The site on Ragulator complex protein LAMTOR5 from Otophysi posed a mixed chemical problem. An exposed strand offered backbone hydrogen bonds, nonpolar side chains lay between that strand and a helix, and acidic loops bordered both. An 87-residue minibinder had to accommodate all three features. Every structure and binding effect described here was computed, and none was measured in a laboratory.

Target sequence: DNRLHIVASASIMEGALEQHLDDTMKNPAIVGVLCTDAQGHNLGCRGSLSDEHGGVVSVLAKQAASLTKDPTDSPTVCLESDSGNILVRTHGTITLAVHKMAS

Starting binder sequence: SEVRVKAGLLGLEVIVDKEGIYFLYIELEPKPEDVPESLKIFFPENFRIRIWIPDNSLEIAKARLKWAKEIVEKAGEDGIKFSLDNN

Backbone model:
């Protein structure tokens, strides 16, 4: 059953993403994490980052990607301030944002 | 409604990291009136937007720098615009 196989594969991907978010939050400097699709839909989040940040994060990643002609490039975007940083990175259609407090 | 982040250009250069990987590096200063409220909660003070785009060689990085300068010139006084696609 092709539909059942596809569903099982998606569940395995979702579990790996949730584990990655949990692992990311183990760093005490990290206070938030958010993963989105290319349209900014929330695929998973923890801490200070949530559903409402999906739009801005995806737009920043998309605009950074527009500065390269190679879709396999993975630009890194950092919103940097004295109080902390938000780091945004795209891999394929997945965008990850990490909020780190200044030490 | 549409969410936009506009930023003025502070820096545009090619850099190399300690592993020898070349990057097109872009540094932008957002204008406060163009920062969406969802970001202002995190950054009540000024912040910078820094972008690193990896390249495979110095030649490619230099070509991308030239291309990126053309994009900045076309953006004009308003800087580079970031806009939210329909989500």
């Amino acid at each position: 059953d092709n539909r059942l196989h596809i569903v099982a594969s998606a569940s395995i991907m979702e579990g790996a993403l949730e584990q990655h978010l949990d692992d990311t939050m183990k760093n005490p400097a990290i206070v938030g994490v958010l993963c989105t699709d290319a349209q900014g839909h929330n695929l998973g989040c923890r801490g200070s980052l949530s559903d409402e940040h999906g739009g801005v994060v995806s737009v920043l990643a998309k605009q950074a990607a527009s500065l390269t002609k190679d879709p396999t490039d993975s630009p890194t975007v950092c919103l940097e301030s004295d109080s902390g940083n938000i780091l945004v990175r795209t891999h394929g259609t997945i965008t990850l944002a990490v909020h780190k407090m200044a030490s | 409604s549409e969410v936009r982040v506009k930023a003025g250009l502070l820096g545009l250069e090619v850099i190399v990291d300690k592993e020898g990987i070349y990057f097109l590096y872009i540094e932008l200063e957002p204008k406060p009136e163009d920062v969406p409220e969802s970001l202002k909660i995190f950054f009540p003070e000024n912040f910078r937007i820094r972008i690193w785009i990896p390249d495979n060689s110095l030649e490619i990085a230099k070509a991308r720098l030239k291309w990126a300068k053309e994009i900045v010139e076309k953006a004009g006084e308003d800087g580079i615009k970031f806009s939210l696609d329909n989500n």

## Trial 1: W67R

Trp67, in the binder's second helix, lay against target Leu67, Thr68 and Lys69. All told, the W67R variant was predicted to bind about as well as the start and was not kept. Arginine retained only the Lys69 contact, while binder Glu45 and Arg64 gained polar contacts. Either the ring contributed little or those gains offset its loss.

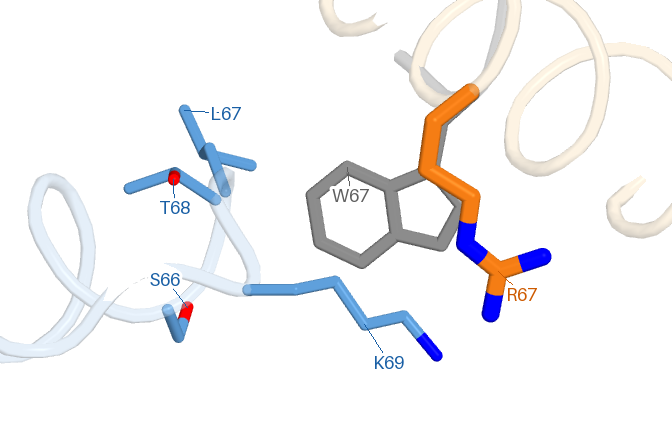
W67R beside target Leu67, Thr68 and Lys69, with the old side chain gray, the new one orange and target residues blue. In every panel, a dashed line is a polar contact in that particular model; the text goes by what most predictions agree on, which may be fewer bonds.

## Trial 2: L84N

Binder loop residue Leu84 touched target Val59. In the L84N variant, the modelled hold on the target was stronger, and the change was kept. Asparagine still touched Val59, and binder Val3 now met target Gly55, Val56 and Val59. The smaller, polar side chain may have let Val3 settle against the target helix.

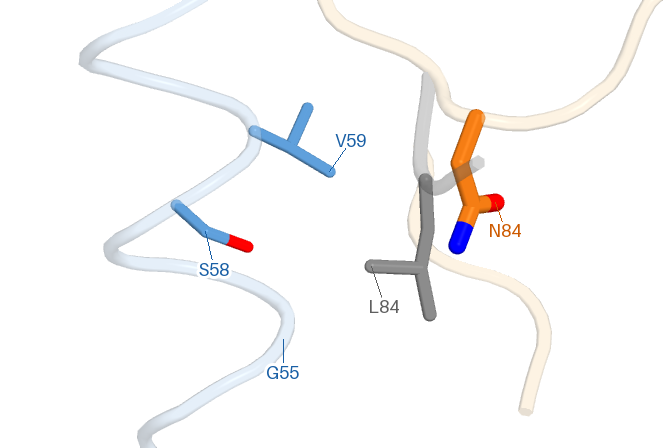
L84N with target Gly55, Ser58 and Val59.

## Trial 3: R48M+W52L

In the binder's third strand, Arg48 and Trp52 made backbone hydrogen bonds to target Glu80 and Thr76, respectively, and Trp52 also covered Thr76 and Cys78. Compared with the best design so far, R48M+W52L was predicted to reduce affinity and was dropped. The backbone bonds survived, but leucine lost the ring's packing. That loss was a plausible cause, although the two changes were not tested separately.

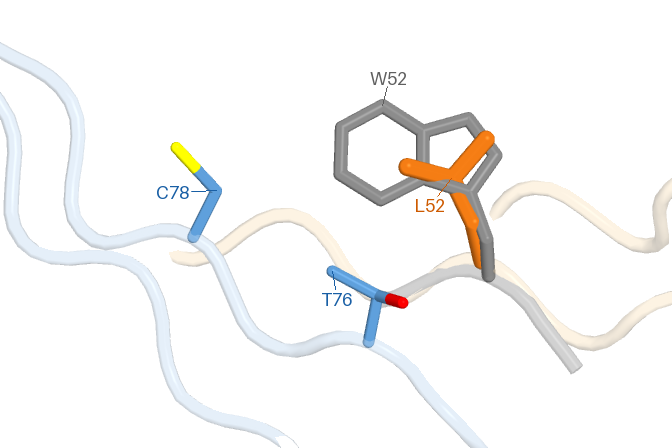
W52L with target Thr76 and Cys78.

## Trial 4: N84F

Binder Asn84 rested against target Val59. The N84F variant bound more weakly in the prediction, so asparagine stayed. Phenylalanine found no stable contact, and binder Val3 lost its packing. Together with the leucine result, this suggested that larger nonpolar residues here kept Val3 from the target.

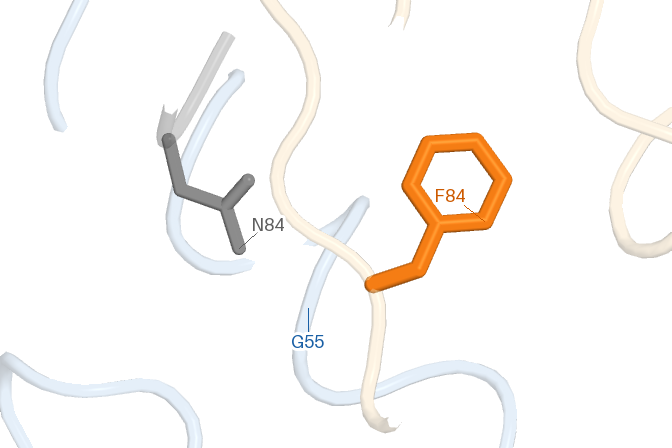
N84F near target Gly55, with the old binder laid onto the new pose.

## Trial 5: R50K

Binder Arg50, in the third strand, paired with the backbone of target Cys78 and formed a salt bridge with Glu80. With R50K, the computed hold was stronger, and lysine was carried forward. It kept the positive charge and the same interactions, so the contacts did not explain the gain.

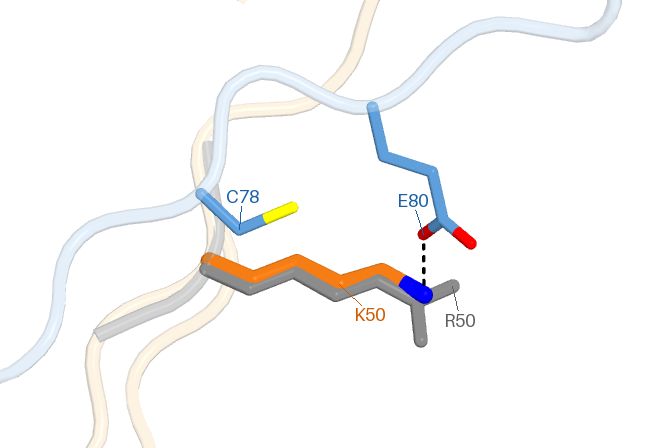
R50K with target Cys78 and Glu80.

## Trial 6: I71F

Ile71, in the binder's second helix, touched target Leu67. I71F was predicted to reduce affinity sharply and was discarded. Phenylalanine still reached Leu67 and binder Phe82 gained target Val56, but binder Val3 lost its contacts. The bulkier ring may have disturbed the fit along the target helix.

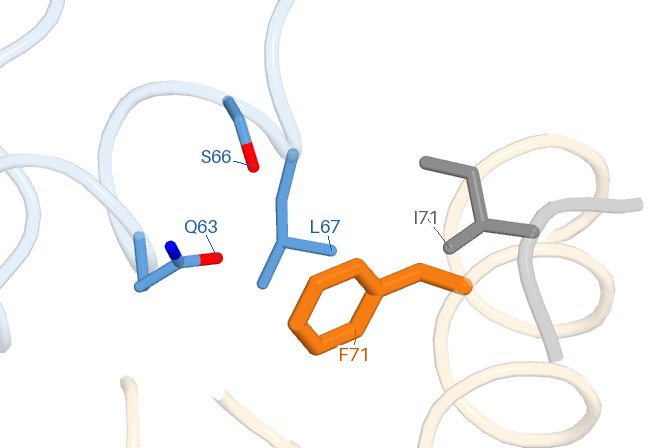
I71F with target Gln63, Ser66 and Leu67.

## Trial 7: R64Y

From the second helix, binder Arg64 lay against target Thr68 and formed salt bridges with Asp70 and Asp73. The R64Y variant was expected to bind far more weakly, and arginine stayed. Tyrosine met target Ala64, Leu67 and Pro75 and hydrogen-bonded to the Ala64 backbone, but the binder shifted and its Val3 contacts disappeared. The new packing probably could not replace charge pairing with the acidic loop.

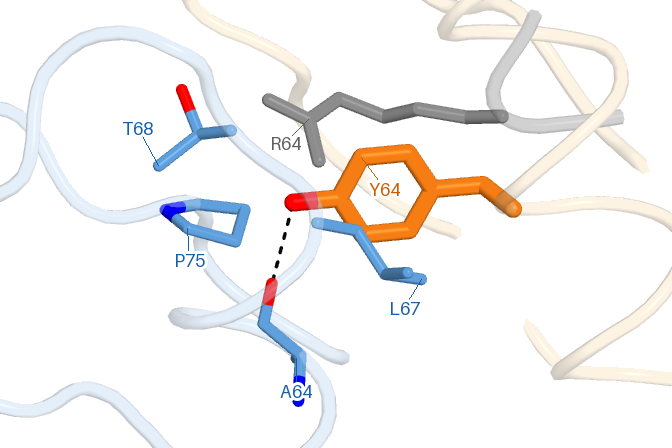
R64Y with target Ala64, Leu67, Thr68 and Pro75, the old binder laid onto the new pose.

## Trial 8: F43Q

Binder loop residue Phe43 nestled against target Leu79, Ser81 and Ile86. In the F43Q variant, the predicted hold was much weaker, and the change was dropped. Glutamine only grazed target Asp82 and Ser83. Its polar amide was presumably a poor substitute for a ring covering two nonpolar side chains.

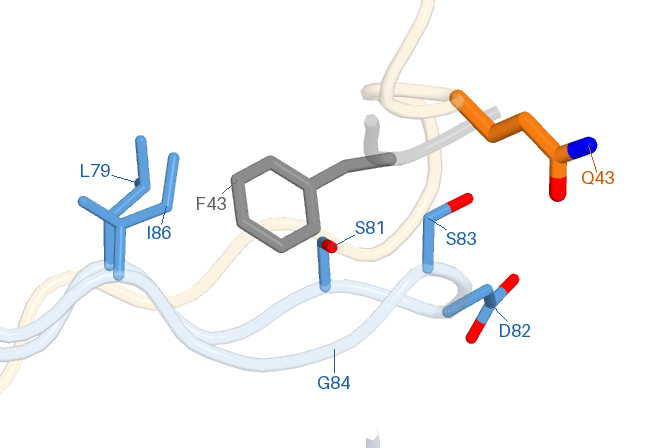
F43Q with target Leu79, Ser81, Asp82, Ser83 and Ile86.

## Trial 9: F43Y

The next change added a hydroxyl to the same binder ring, which sat on target Leu79, Ser81 and Ile86. Against the best design so far, F43Y greatly reduced predicted affinity and was not kept. Tyrosine made only faint contact with Ser81. Aromatic character alone was evidently insufficient, perhaps because the hydroxyl lacked room or was costly to bury.

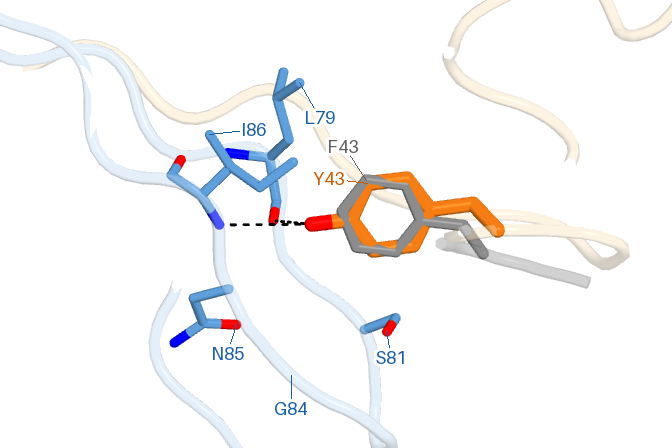
F43Y with target Leu79, Ser81 and Ile86.

## Trial 10: V5I+N46G

Binder Val5, in the first strand, brushed target Val56, while binder loop residue Asn46 brushed target Ser81. Overall, the V5I+N46G variant was computed to bind more strongly, and both changes were kept. The new residues remained marginal contacts. Elsewhere, binder Glu45 and Arg64 gained hydrogen bonds to target Asp82 and Thr68, respectively. Isoleucine might have filled space better, or glycine might have eased the loop's turn, but neither could be credited alone.

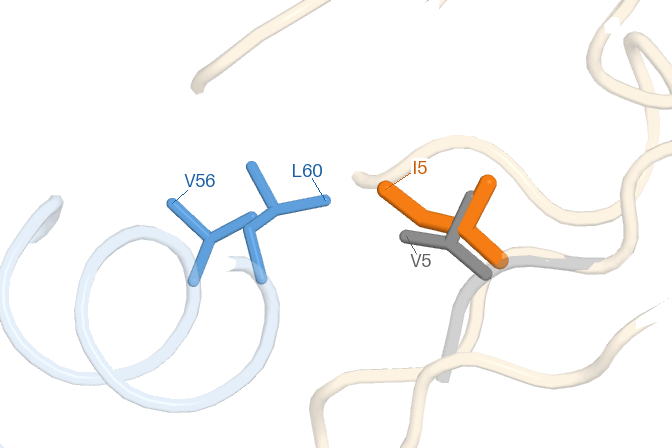
V5I with target Val56 and Leu60.

## Trial 11: F82L

Phe82, in the binder's fourth strand, leaned on target Leu60 and Gln63. In the F82L variant, the modelled hold was weaker, so phenylalanine stayed. Leucine kept only Gln63, probably because it was too short to cover the nonpolar Leu60.

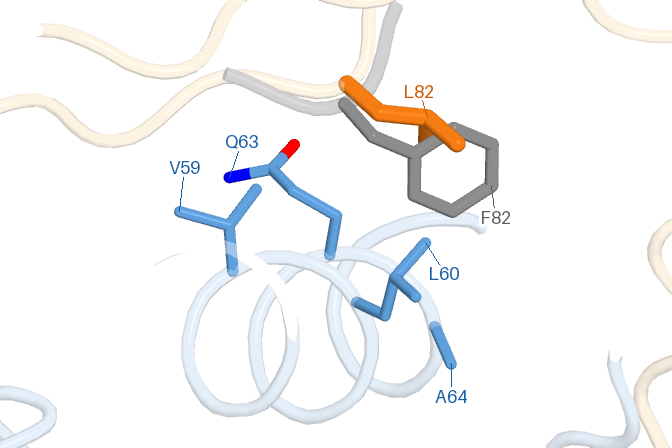
F82L with target Val59, Leu60, Gln63 and Ala64.

## Trial 12: D55T

Binder Asp55, in the third strand, had no persistent target contact, although in the starting design it had sat near target Asp73. D55T was predicted to enhance affinity and was adopted. Threonine lightly touched Asp73. Binder Arg64 exchanged its hydrogen bond to target Thr68 for one to Thr72, and gained a salt bridge with Asp70 and packing against Asp73. Removing a negative charge beside this acidic loop likely eased repulsion.

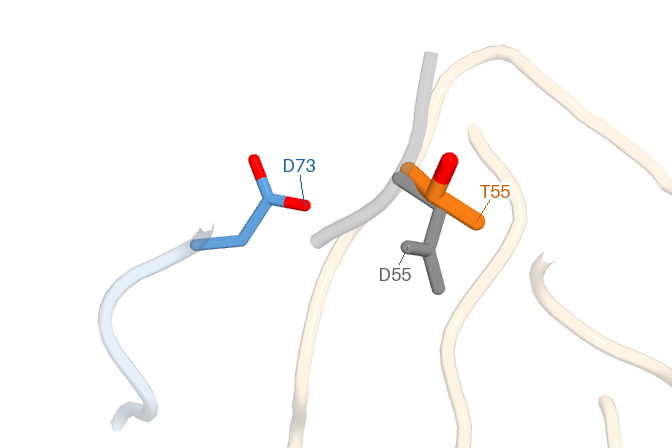
D55T with target Asp73.

## Trial 13: E45D+A68G

Binder loop residue Glu45 now had no lasting target contact, and Ala68, in the second helix, only skimmed target Leu67. All told, the E45D+A68G variant was predicted to bind about the same and was not kept. Neither new residue engaged the target steadily, consistent with both positions being peripheral, though opposing effects could have cancelled.

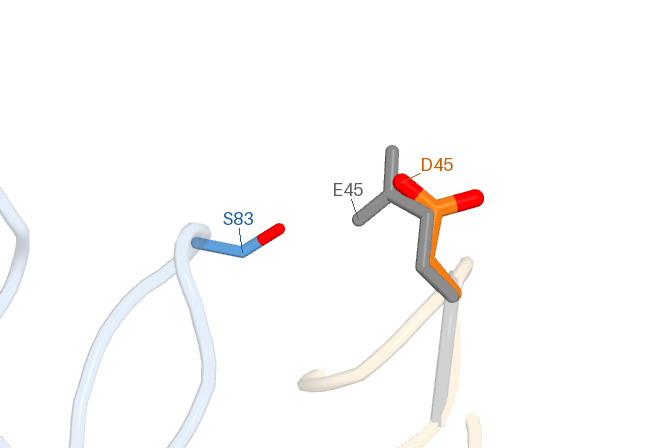
E45D with target Ser83.

## Trial 14: F47E+I71L

Binder loop residue Phe47 covered target Leu79, and binder Ile71 touched target Leu67. In the F47E+I71L variant, the computed hold was far weaker, and both changes were dropped. Leucine preserved the Leu67 contact. Glutamate left Leu79 for target Ser81 and the Asp82 backbone, bringing two negative charges together. Lost nonpolar packing and added repulsion were likely causes, but a contribution from I71L could not be excluded.

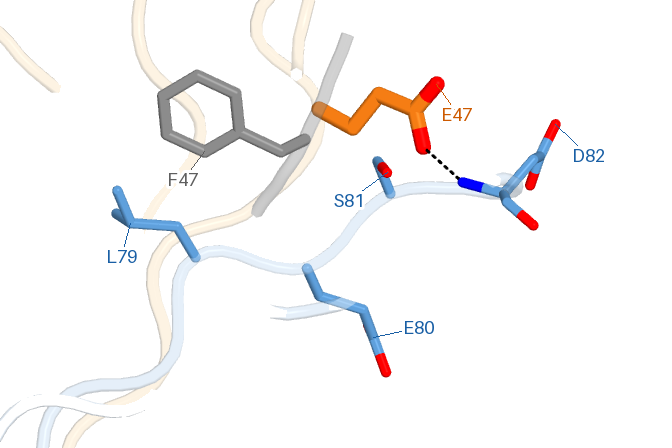
F47E with target Leu79, Glu80, Ser81 and Asp82.

## Trial 15: F42T

Phe42, in the binder's first helix, spanned target Ser48, Leu49, His53, Ile86 and His99. F42T was predicted to leave affinity roughly unchanged and was not adopted. Threonine made only glancing contacts, while binder Pro36 gained target Val56, and binder Phe43 traded target Leu79 for Gly84 and Asn85. These adjustments may have compensated: a broad footprint did not make this ring indispensable.

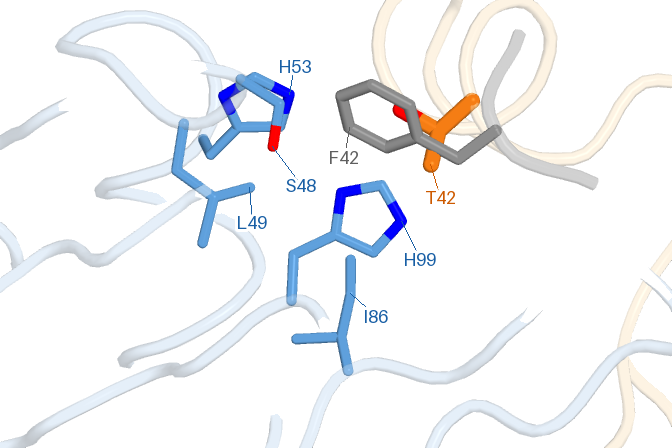
F42T with target Ser48, Leu49, His53, Ile86 and His99.

## Trial 16: L39D+P54S

Binder Leu39, in the first helix, bridged target Val56 and Leu79, while Pro54, in the third strand, touched target Asp73. The L39D+P54S variant bound more weakly in the model and was set aside. Aspartate kept only Val56, serine had no stable contact, and binder Val3 lost part of its packing. Placing a charge on a nonpolar surface was probably costly, although losing proline may also have mattered.

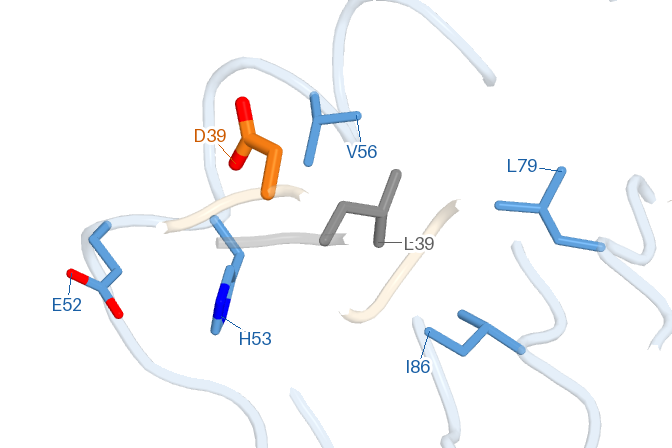
L39D with target His53, Val56, Leu79 and Ile86.

## Trial 17: W67G

Binder Trp67 now lay against target Thr68 and Lys69. In the W67G variant, the predicted hold was essentially unchanged, and tryptophan stayed. Glycine made no consistent target contact. As with the earlier arginine variant, the result suggested that this ring added little.

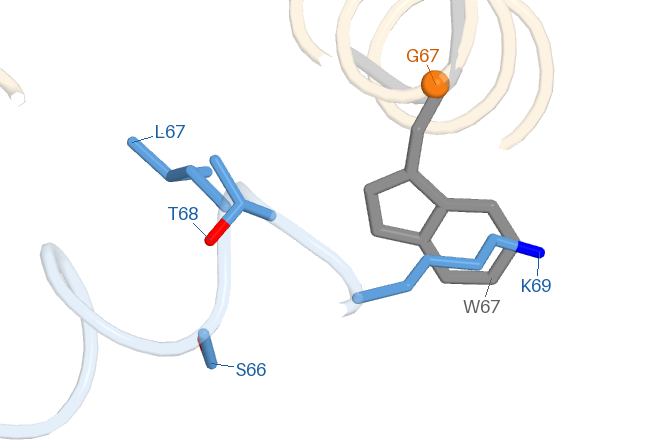
W67G with target Ser66, Leu67, Thr68 and Lys69.

## What the predictions favored

The best design overall came from trial 12 and carried V5I+N46G+R50K+D55T+L84N. It was predicted to bind far better than the start, with a confidently modelled interface.

Final binder sequence: SEVRIKAGLLGLEVIVDKEGIYFLYIELEPKPEDVPESLKIFFPEGFRIKIWIPTNSLEIAKARLKWAKEIVEKAGEDGIKFSNDNN

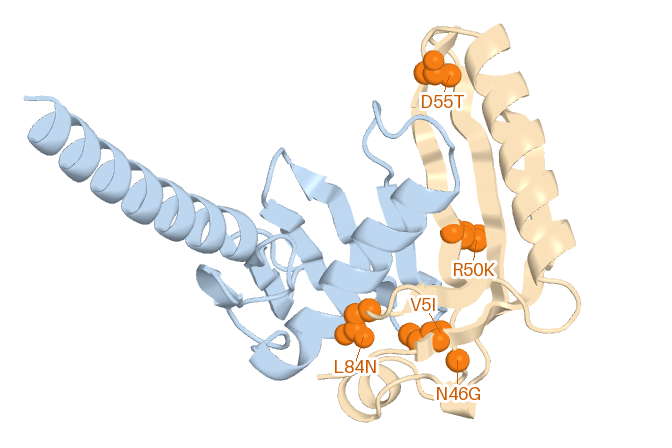
The whole final complex, with the target pale blue, the binder pale orange and side chains that differ from the start as orange spheres.

The predictions favored a binder whose third strand paired with the target's exposed strand through positions 48, 50 and 52, with nonpolar side chains alongside. The clearest preferences were for binder Phe43 over target Leu79 and Ile86, binder Phe82 over target Leu60, and isoleucine rather than phenylalanine at binder position 71. Paired changes also supported keeping binder Leu39, Phe47 and Trp52, with less certainty. Binder Phe42 and Trp67 tolerated the replacements tried.

Around this core, the predictions favored charge complementarity: binder Lys50 facing target Glu80, and binder Arg64 and a neutral Thr55 beside the target loop bearing Asp70 and Asp73. Small, polar Asn84 appeared to help binder Val3 reach the target helix. The binder features to avoid were polar groups at position 43, added bulk at 71 or 84, loss of the positive charge at 64 and, probably, acidic side chains facing either the nonpolar patch or the target's aspartates.